# Designing a Minibinder Against Bacterial NADH-Quinone Oxidoreductase Subunit C

The target is NADH-quinone oxidoreductase subunit C from Bacteria.

Target sequence: MADTTHTMNEALSPIIDELKAKFGENIQDVSTFRDDTIVKVSREAIVEIVTYLRDNTTVPFPLCEDVFGIDTFERKNRFQVNYHFWSVEKKVRIHLKVEVDERDPHLPSIVGVFPGANWYEREAYDMIGVFFDNHPDHRRAYMPEDYEYYPLRKDFPMMGVPGSIPLPKRS

Starting binder, the first parent sequence: MTEEQKKDVVEVMKESNKRRFARLAKQEIEVAKSQGFEKEATLAFIGYLYKPMSKHPKQMVEYFEKTGDINGFQ

In silico complex, binder last:
Amino acid sequence: MADTTHTMNEALSPIIDELKAKFGENIQDVSTFRDDTIVKVSREAIVEIVTYLRDNTTVPFPLCEDVFGIDTFERKNRFQVNYHFWSVEKKVRIHLKVEVDERDPHLPSIVGVFPGANWYEREAYDMIGVFFDNHPDHRRAYMPEDYEYYPLRKDFPMMGVPGSIPLPKRS
Amino acid sequence: MTEEQKKDVVEVMKESNKRRFARLAKQEIEVAKSQGFEKEATLAFIGYLYKPMSKHPKQMVEYFEKTGDINGFQ
């Protein structure tokens, strides 16, 4: 059987229904793309939602596979923070998305729930310039701490590409 | 966690790292194109940033393979 997409989506139906019932308006949108269910959630509820996914007794998600930032370059809600969680028992992935506006690019860290998110949140901060409140070690992952730019933003000044990676003589 | 489940987790983590690389490459190319830079500038940017960005995810896989601790590597 080459196509199992339908089965994976059906495994997520109970958890999606539970999320909507428990978190109400904080579940802003639910969509499906191929093998992924994408749930857009408010930043205020992210920590509670990922805790619920980690501790769920029917479809538990013990693995945070990835956390990454995207610059959409939209005038409102310019930045997204995206999360992938994997259920070992059910062999399914859920994708969470949080939108933040560039005028207040802050959201809660999930490191208190998933310690493995530590470095990826630092990476999203370093590259996109979103800030993770209550991160235990909130600092750049790759660029020097005093670096002025966020290299994966769409308006990053590429003229400094040789100097975008801090060389000793170009701070 | 069973040994089969551990192997599944390793493969999931490795696949996630491949998706991460593809996404980073696309993001870097989009930044270069939005500012009119030629292919050479794009390749230099990828060459300087990709290698350090891929290191930590590979270490996370190695840590899990050694310890079985799904969330212990920070």

Every structure and every verdict on binding below was computed from modelled complexes; nothing was measured in a laboratory.

## R23K + F45L + Y48F

This mutant changed one residue in the binder's helix 1 and two in helix 2. R23 formed a salt bridge with the target's D66 and lay against its F68. F45 rested on the target's P151, and Y48 on its I165. The mutations kept the charge at 23, replaced an aromatic ring with a smaller aliphatic chain at 45, and removed a hydroxyl at 48.

Predicted affinity fell sharply, and the parent sequence was kept. The model gave no dependable placement for the new side chains, so the contacts cannot explain the loss or assign it to one mutation.

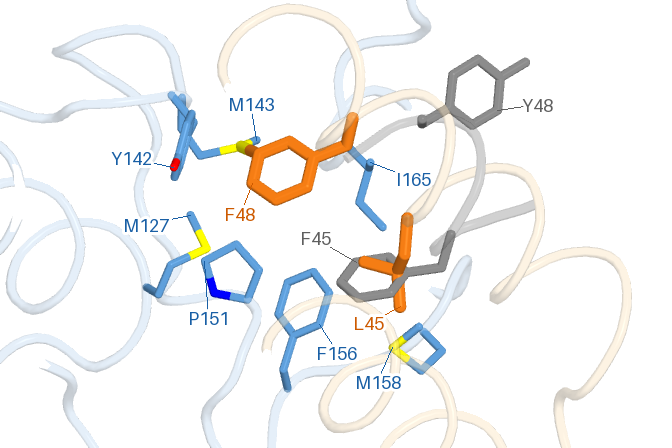
Y48F and F45L in close-up, with the old side chains gray, the new ones orange and target residues, including Y142, P151 and I165, blue. Throughout, dashed lines are the polar contacts of just the one model drawn; some don't hold up in repeat predictions, and the text doesn't count them.

## Q5V + P52F + F73T

Q5, in helix 1, packed against the target's V88. P52, in helix 2, made only slight contact with Y142 of the target, and F73, in the C-terminal loop, only grazed P115 and G116. The mutant swapped a polar chain for an aliphatic one, a proline for a bulky ring, and a ring for a small polar residue.

It far underperformed the parent sequence in silico, and none of the three mutations was carried forward. Again the predicted pose was too uncertain to show which was responsible.

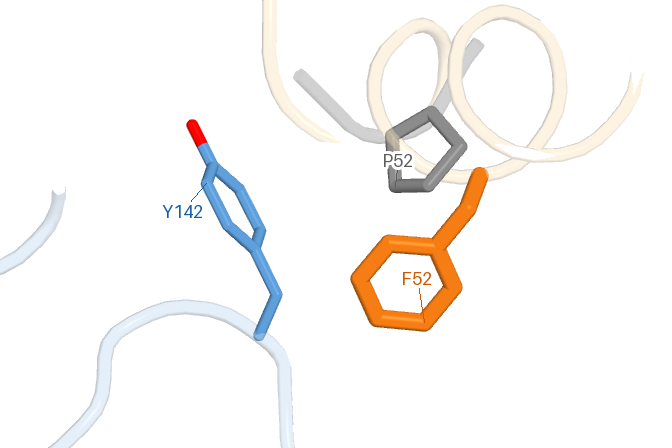
P52F laid onto the earlier design's pose, beside the target's Y142.

## M60E

M60, in the binder's helix 2, packed on the target's G116 and Y120. The mutation replaced this flexible hydrophobic chain with an acidic one.

The mutant came out ahead in the prediction, and E60 joined the parent sequence. The model showed E60 forming a hydrogen bond to Y120, while A41 of the binder gained contact with the target's M159. A likely reason is that Y120 has polar as well as aromatic character, which glutamate can satisfy and methionine cannot.

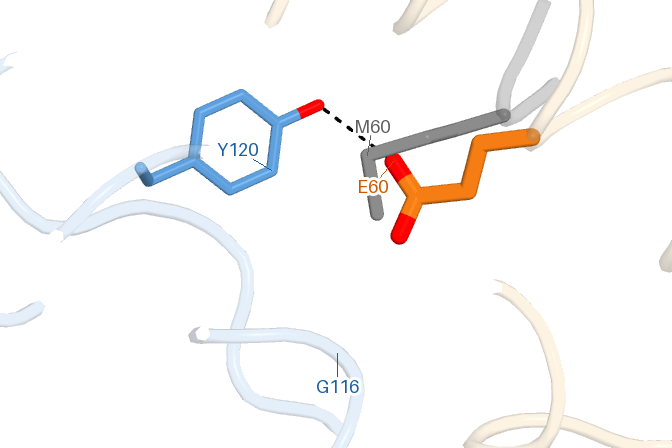
M60E beside the target's G116 and Y120.

## Q35R

Q35 lies near the end of helix 1, where its side chain hydrogen-bonded to the backbone of the target's K154. The mutation gave it a longer, positively charged side chain.

Predicted binding was unchanged, and Q35 stayed. R35 instead bonded to the backbone of D155 and packed against that residue. The acidic D155 should welcome a positive charge, but here one polar contact seems simply to have replaced another.

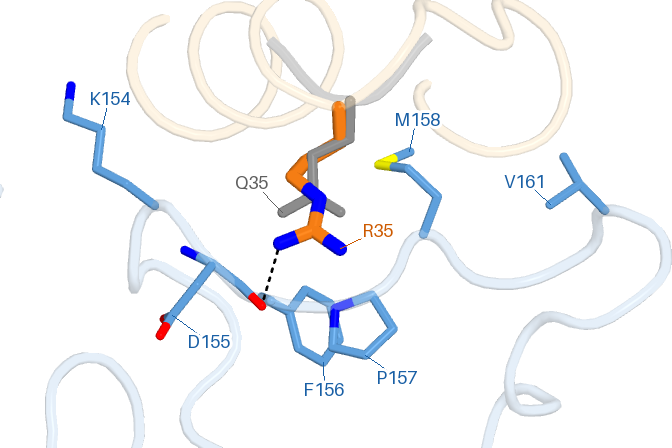
Q35R near the target's K154, D155 and F156.

## I70V

I70, in the binder's C-terminal loop, packed on the target's P62 and L63. Valine preserved the aliphatic character but was one carbon shorter.

The prediction put this mutant level with its parent sequence, which was retained. V70 still touched P62 but no longer L63. Small gains appeared elsewhere, including binder H56 against the target's Y120, and may have offset that loss.

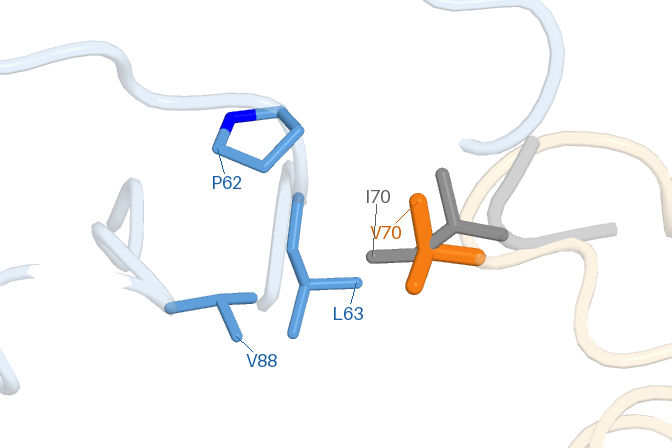
I70V beside the target's P62 and L63.

## E28Y + L49I + I70V

E28, in helix 1, lay against the target's L152 and M158 despite its charge. L49, in helix 2, packed on M127 and Y142 of the target, and I70 on P62 and L63. The mutant placed an aromatic ring at 28, reshaped the aliphatic chain at 49, and included the valine at 70.

It was predicted to strengthen binding, and all three mutations entered the parent sequence. Y28 packed on the target's P151, L152 and F156; I49 kept only Y142, and V70 only P62. Since I70V alone had made no difference, the gain probably involved E28Y, L49I or both. An aromatic ring plausibly suits the hydrophobic surface facing position 28 better than a carboxylate does.

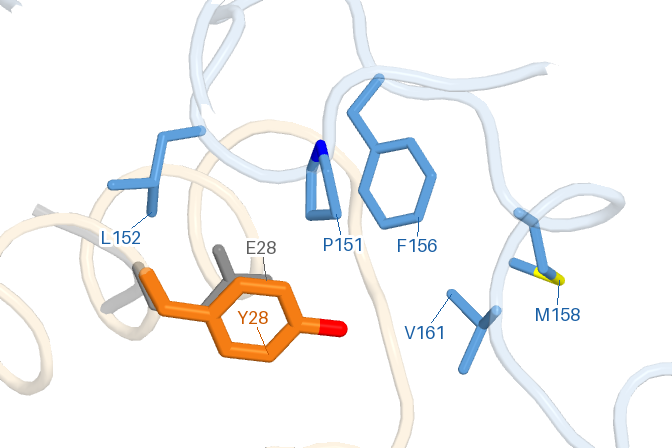
E28Y beside the target's P151, L152 and F156.

## K14L + Q35R + P57V

K14, in helix 1, and P57, in helix 2, had no lasting contact with the target. Q35 now packed on the target's D155 and F156 and hydrogen-bonded to the backbone of F156. The mutant made positions 14 and 57 aliphatic and placed arginine at 35.

It outperformed the parent sequence in silico, and all three mutations were carried forward. L14 and V57 still lacked steady target contacts. R35 packed on D155 and kept the bond to F156's backbone. Q35R had been neutral by itself in an earlier parent sequence, so the contacts do not settle where this gain came from.

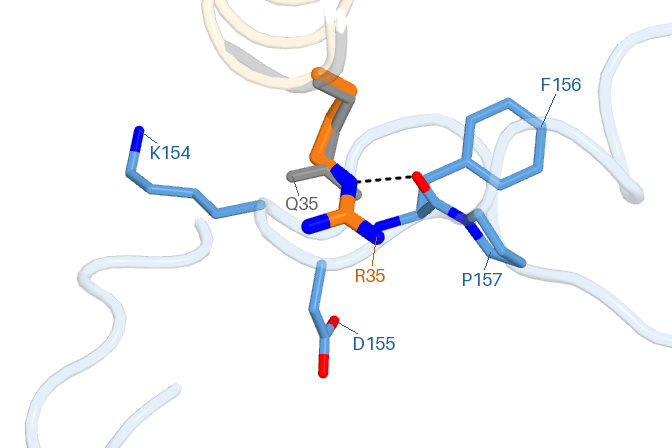
Q35R beside the target's D155 and F156.

## M13F + F45A + F73A

M13, in helix 1, lightly touched the target's L63. F45, in helix 2, sat among the target's M127, M143, P151 and P162, while loop residue F73 had marginal contact with P115 and G116. The mutations enlarged the side chain at 13 and cut those at 45 and 73 down to alanine.

Predicted binding was greatly reduced, and the parent sequence stood. F13 did pack on L63, and A73 kept its marginal contact, but A45 had no steady contact left. Losing the large hydrophobic side chain at 45 is the likeliest cause, though the three mutations were not separated.

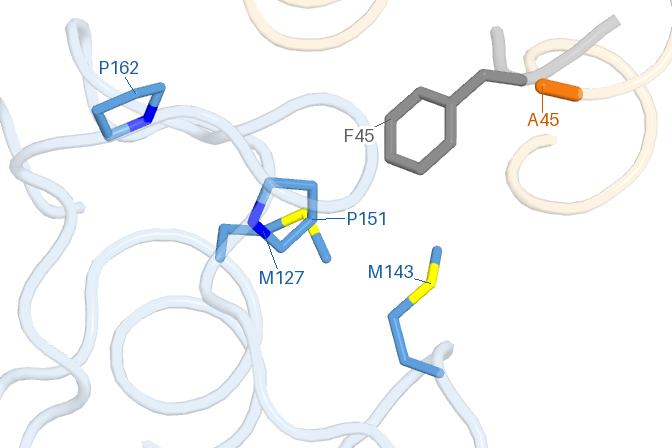
F45A among the target's M127, M143, P151 and P162.

## E4D + R23E + F37L

E4, near the start of helix 1, lightly touched the target's K91. R23 held its salt bridge to D66 and packed on F68. F37, in the loop between the helices, packed on the target's F156, P157, M158 and V161. The mutant shortened the acid at 4, reversed the charge at 23, and replaced the ring at 37 with leucine.

This mutant came out behind its parent sequence, which was kept. D4 lost its contact, E23 kept F68 but not the salt bridge, and L37 only skimmed G160, V161 and S164. Placing an acid near the acidic D66 probably hurt, but the weaker packing at 37 may have contributed.

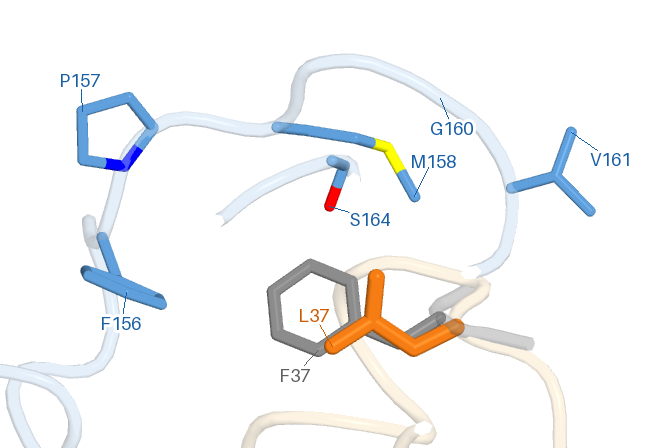
F37L near the target's F156, P157, M158 and V161.

## F37Y + M53L + N71V

F37 occupied the same hydrophobic surface as before. M53, in helix 2, had slight contact with the target's E123 and Y142. N71, in the C-terminal loop, packed on F114 and shared a backbone-to-backbone hydrogen bond with G116. The mutations added a hydroxyl at 37, altered the aliphatic shape at 53, and removed a polar side chain at 71.

Predicted affinity dropped heavily, so the parent sequence did not change. Y37 moved to the target's P162 and I165, whereas L53 packed on Y142 and V71 retained its backbone bond while adding P62. The shift at 37 is suggestive, since a hydroxyl may suit that greasy surface poorly, but the trio leaves the cause open.

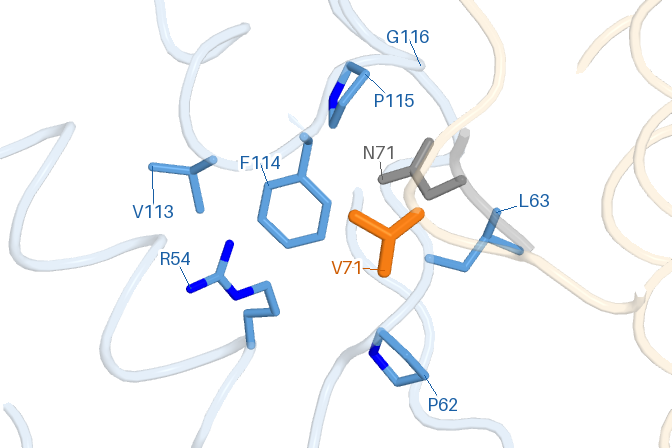
N71V beside the target's P62, F114 and G116.

## Q27F + V31F + R35Q

All three positions lie in helix 1. Q27 hydrogen-bonded to the backbone of the target's G69 and packed on L152. V31 packed on L152 and F156, and R35 on D155, with a bond to F156's backbone. The mutant introduced two aromatic rings and restored glutamine at 35.

It was predicted to weaken binding, and the parent sequence was retained. F27 packed on P151, L152 and F156 but gave up the bond to G69; F31 turned to M158 and I165, and Q35 only brushed G160. The added bulk may have disturbed neighboring contacts, as Y28 lost its packing on P151.

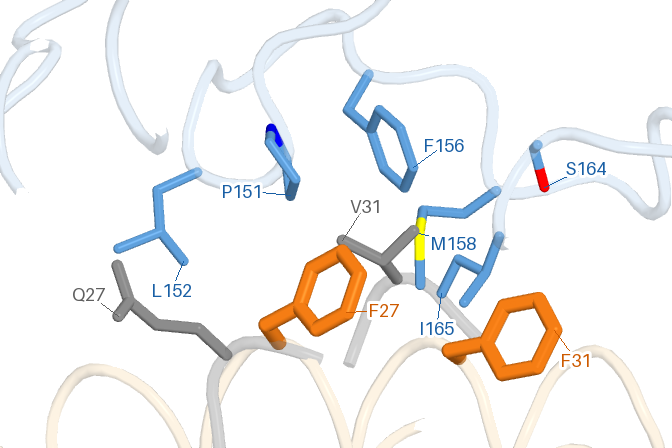
V31F and Q27F, with the old binder laid onto the new pose, near the target's L152, F156 and M158.

## R35T

R35 again packed on the target's D155 and bonded to the backbone of F156. This single mutation put a short, uncharged residue in its place.

Predicted binding was reduced, and R35 remained. T35 packed on M158, losing both earlier interactions. Threonine is probably too short to replace them, and here the fall can be assigned to position 35 itself.

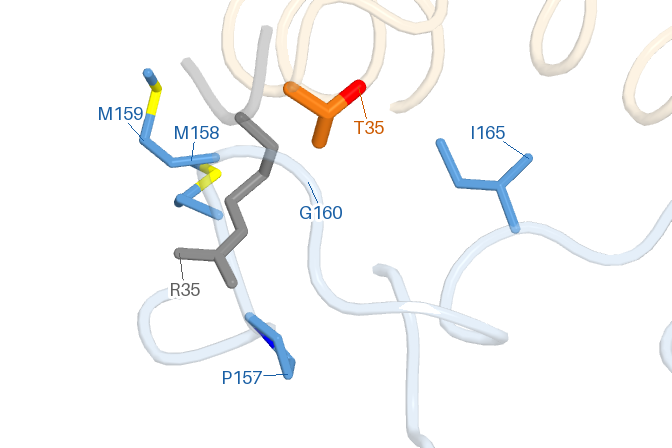
R35T, with the old binder laid onto the new pose, near the target's M158 and G160.

## P52A

P52, in helix 2, now packed on the target's W119 and Y142. Alanine offered a smaller surface.

The prediction registered no real change, and the parent sequence kept its proline. A52 still packed on Y142 but not W119, which suggests that the lost contact was worth little or was offset elsewhere.

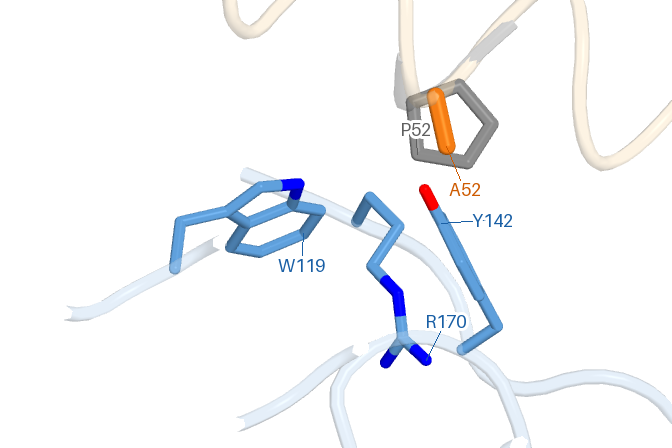
P52A beside the target's W119 and Y142.

## V12A + R35Q + I49L

V12, in helix 1, packed on the target's E65 and W86; R35 held D155 and F156; and I49, in helix 2, packed on Y142. The mutant trimmed position 12 and returned glutamine and leucine to 35 and 49.

It was predicted to bind about as well as the parent sequence, which remained in place. A12 kept W86 but lost E65, Q35 kept both D155 and the bond to F156's backbone, and L49 stayed on Y142. The preserved contacts probably explain the tolerance.

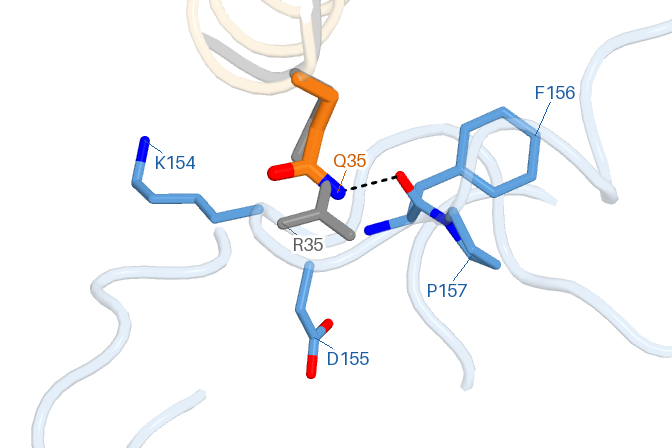
R35Q beside the target's D155 and F156.

## V31T + E60R + G72K

V31 packed on the target's L152 and F156, E60 hydrogen-bonded to Y120, and loop residue G72 barely met P115. The mutations introduced a polar residue at 31, reversed the charge at 60, and added a positive chain at 72.

Predicted affinity held steady, and no mutation was adopted. T31 moved to K154, while K72 gained nothing. R60 kept the hydrogen bond to Y120 and added one to the backbone of C64, so a long polar chain of either charge appears able to serve there.

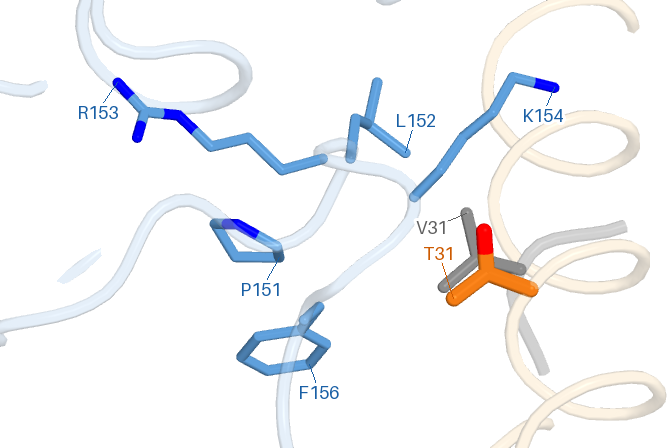
V31T near the target's L152, K154 and F156.

## The Final Design

The best design was the K14L + Q35R + P57V mutant, which also carried M60E, E28Y, L49I and I70V. Its predicted binding was far stronger than that of the starting design.

Final binder sequence: MTEEQKKDVVEVMLESNKRRFARLAKQYIEVAKSRGFEKEATLAFIGYIYKPMSKHVKQEVEYFEKTGDVNGFQ

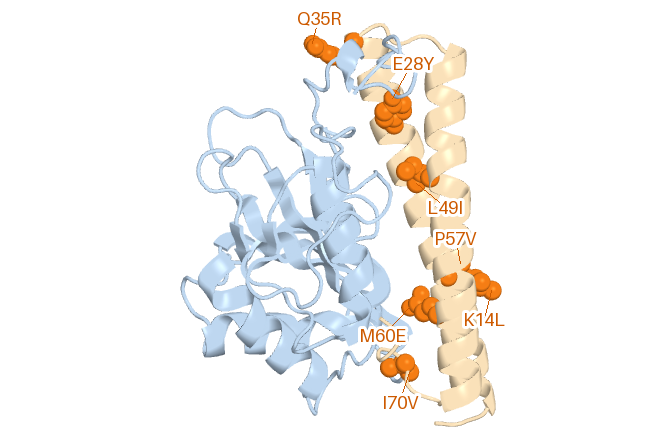
The whole final complex, with the target pale blue, the binder pale orange and the side chains that differ from the start shown as orange spheres.

## What This Target Wants From a Binder

The predictions favor a positively charged helix 1 facing the target's acidic E65, D66 and E123. R19, R20 and R23 supply that charge, while D8 pairs with K91. Only R23 was tested, always in company: both mutants lacking it fared worse, so arginine is the safer choice and an acid a poor one.

They also favor large aromatic side chains over the target's hydrophobic surface. F45 fills the area around M127, M143, P151 and P162, and F37 covers F156, P157, M158 and V161. Every mutant altering either residue lost ground, though never with that mutation alone. Y28 extends this packing over P151, L152 and F156. More bulk is not always better: the mutant with phenylalanine at 27 and 31 fell behind.

Position 60 calls for a long polar side chain that can reach Y120. Position 35 calls for one that can reach D155 and the backbone of F156; arginine and glutamine both served, but threonine was too short. Aliphatic residues suffice at 49 and 70, and alanine was tolerated at 52. In short, the predictions advise against acids near D66, shrinking the aromatic anchors, and short side chains at 35.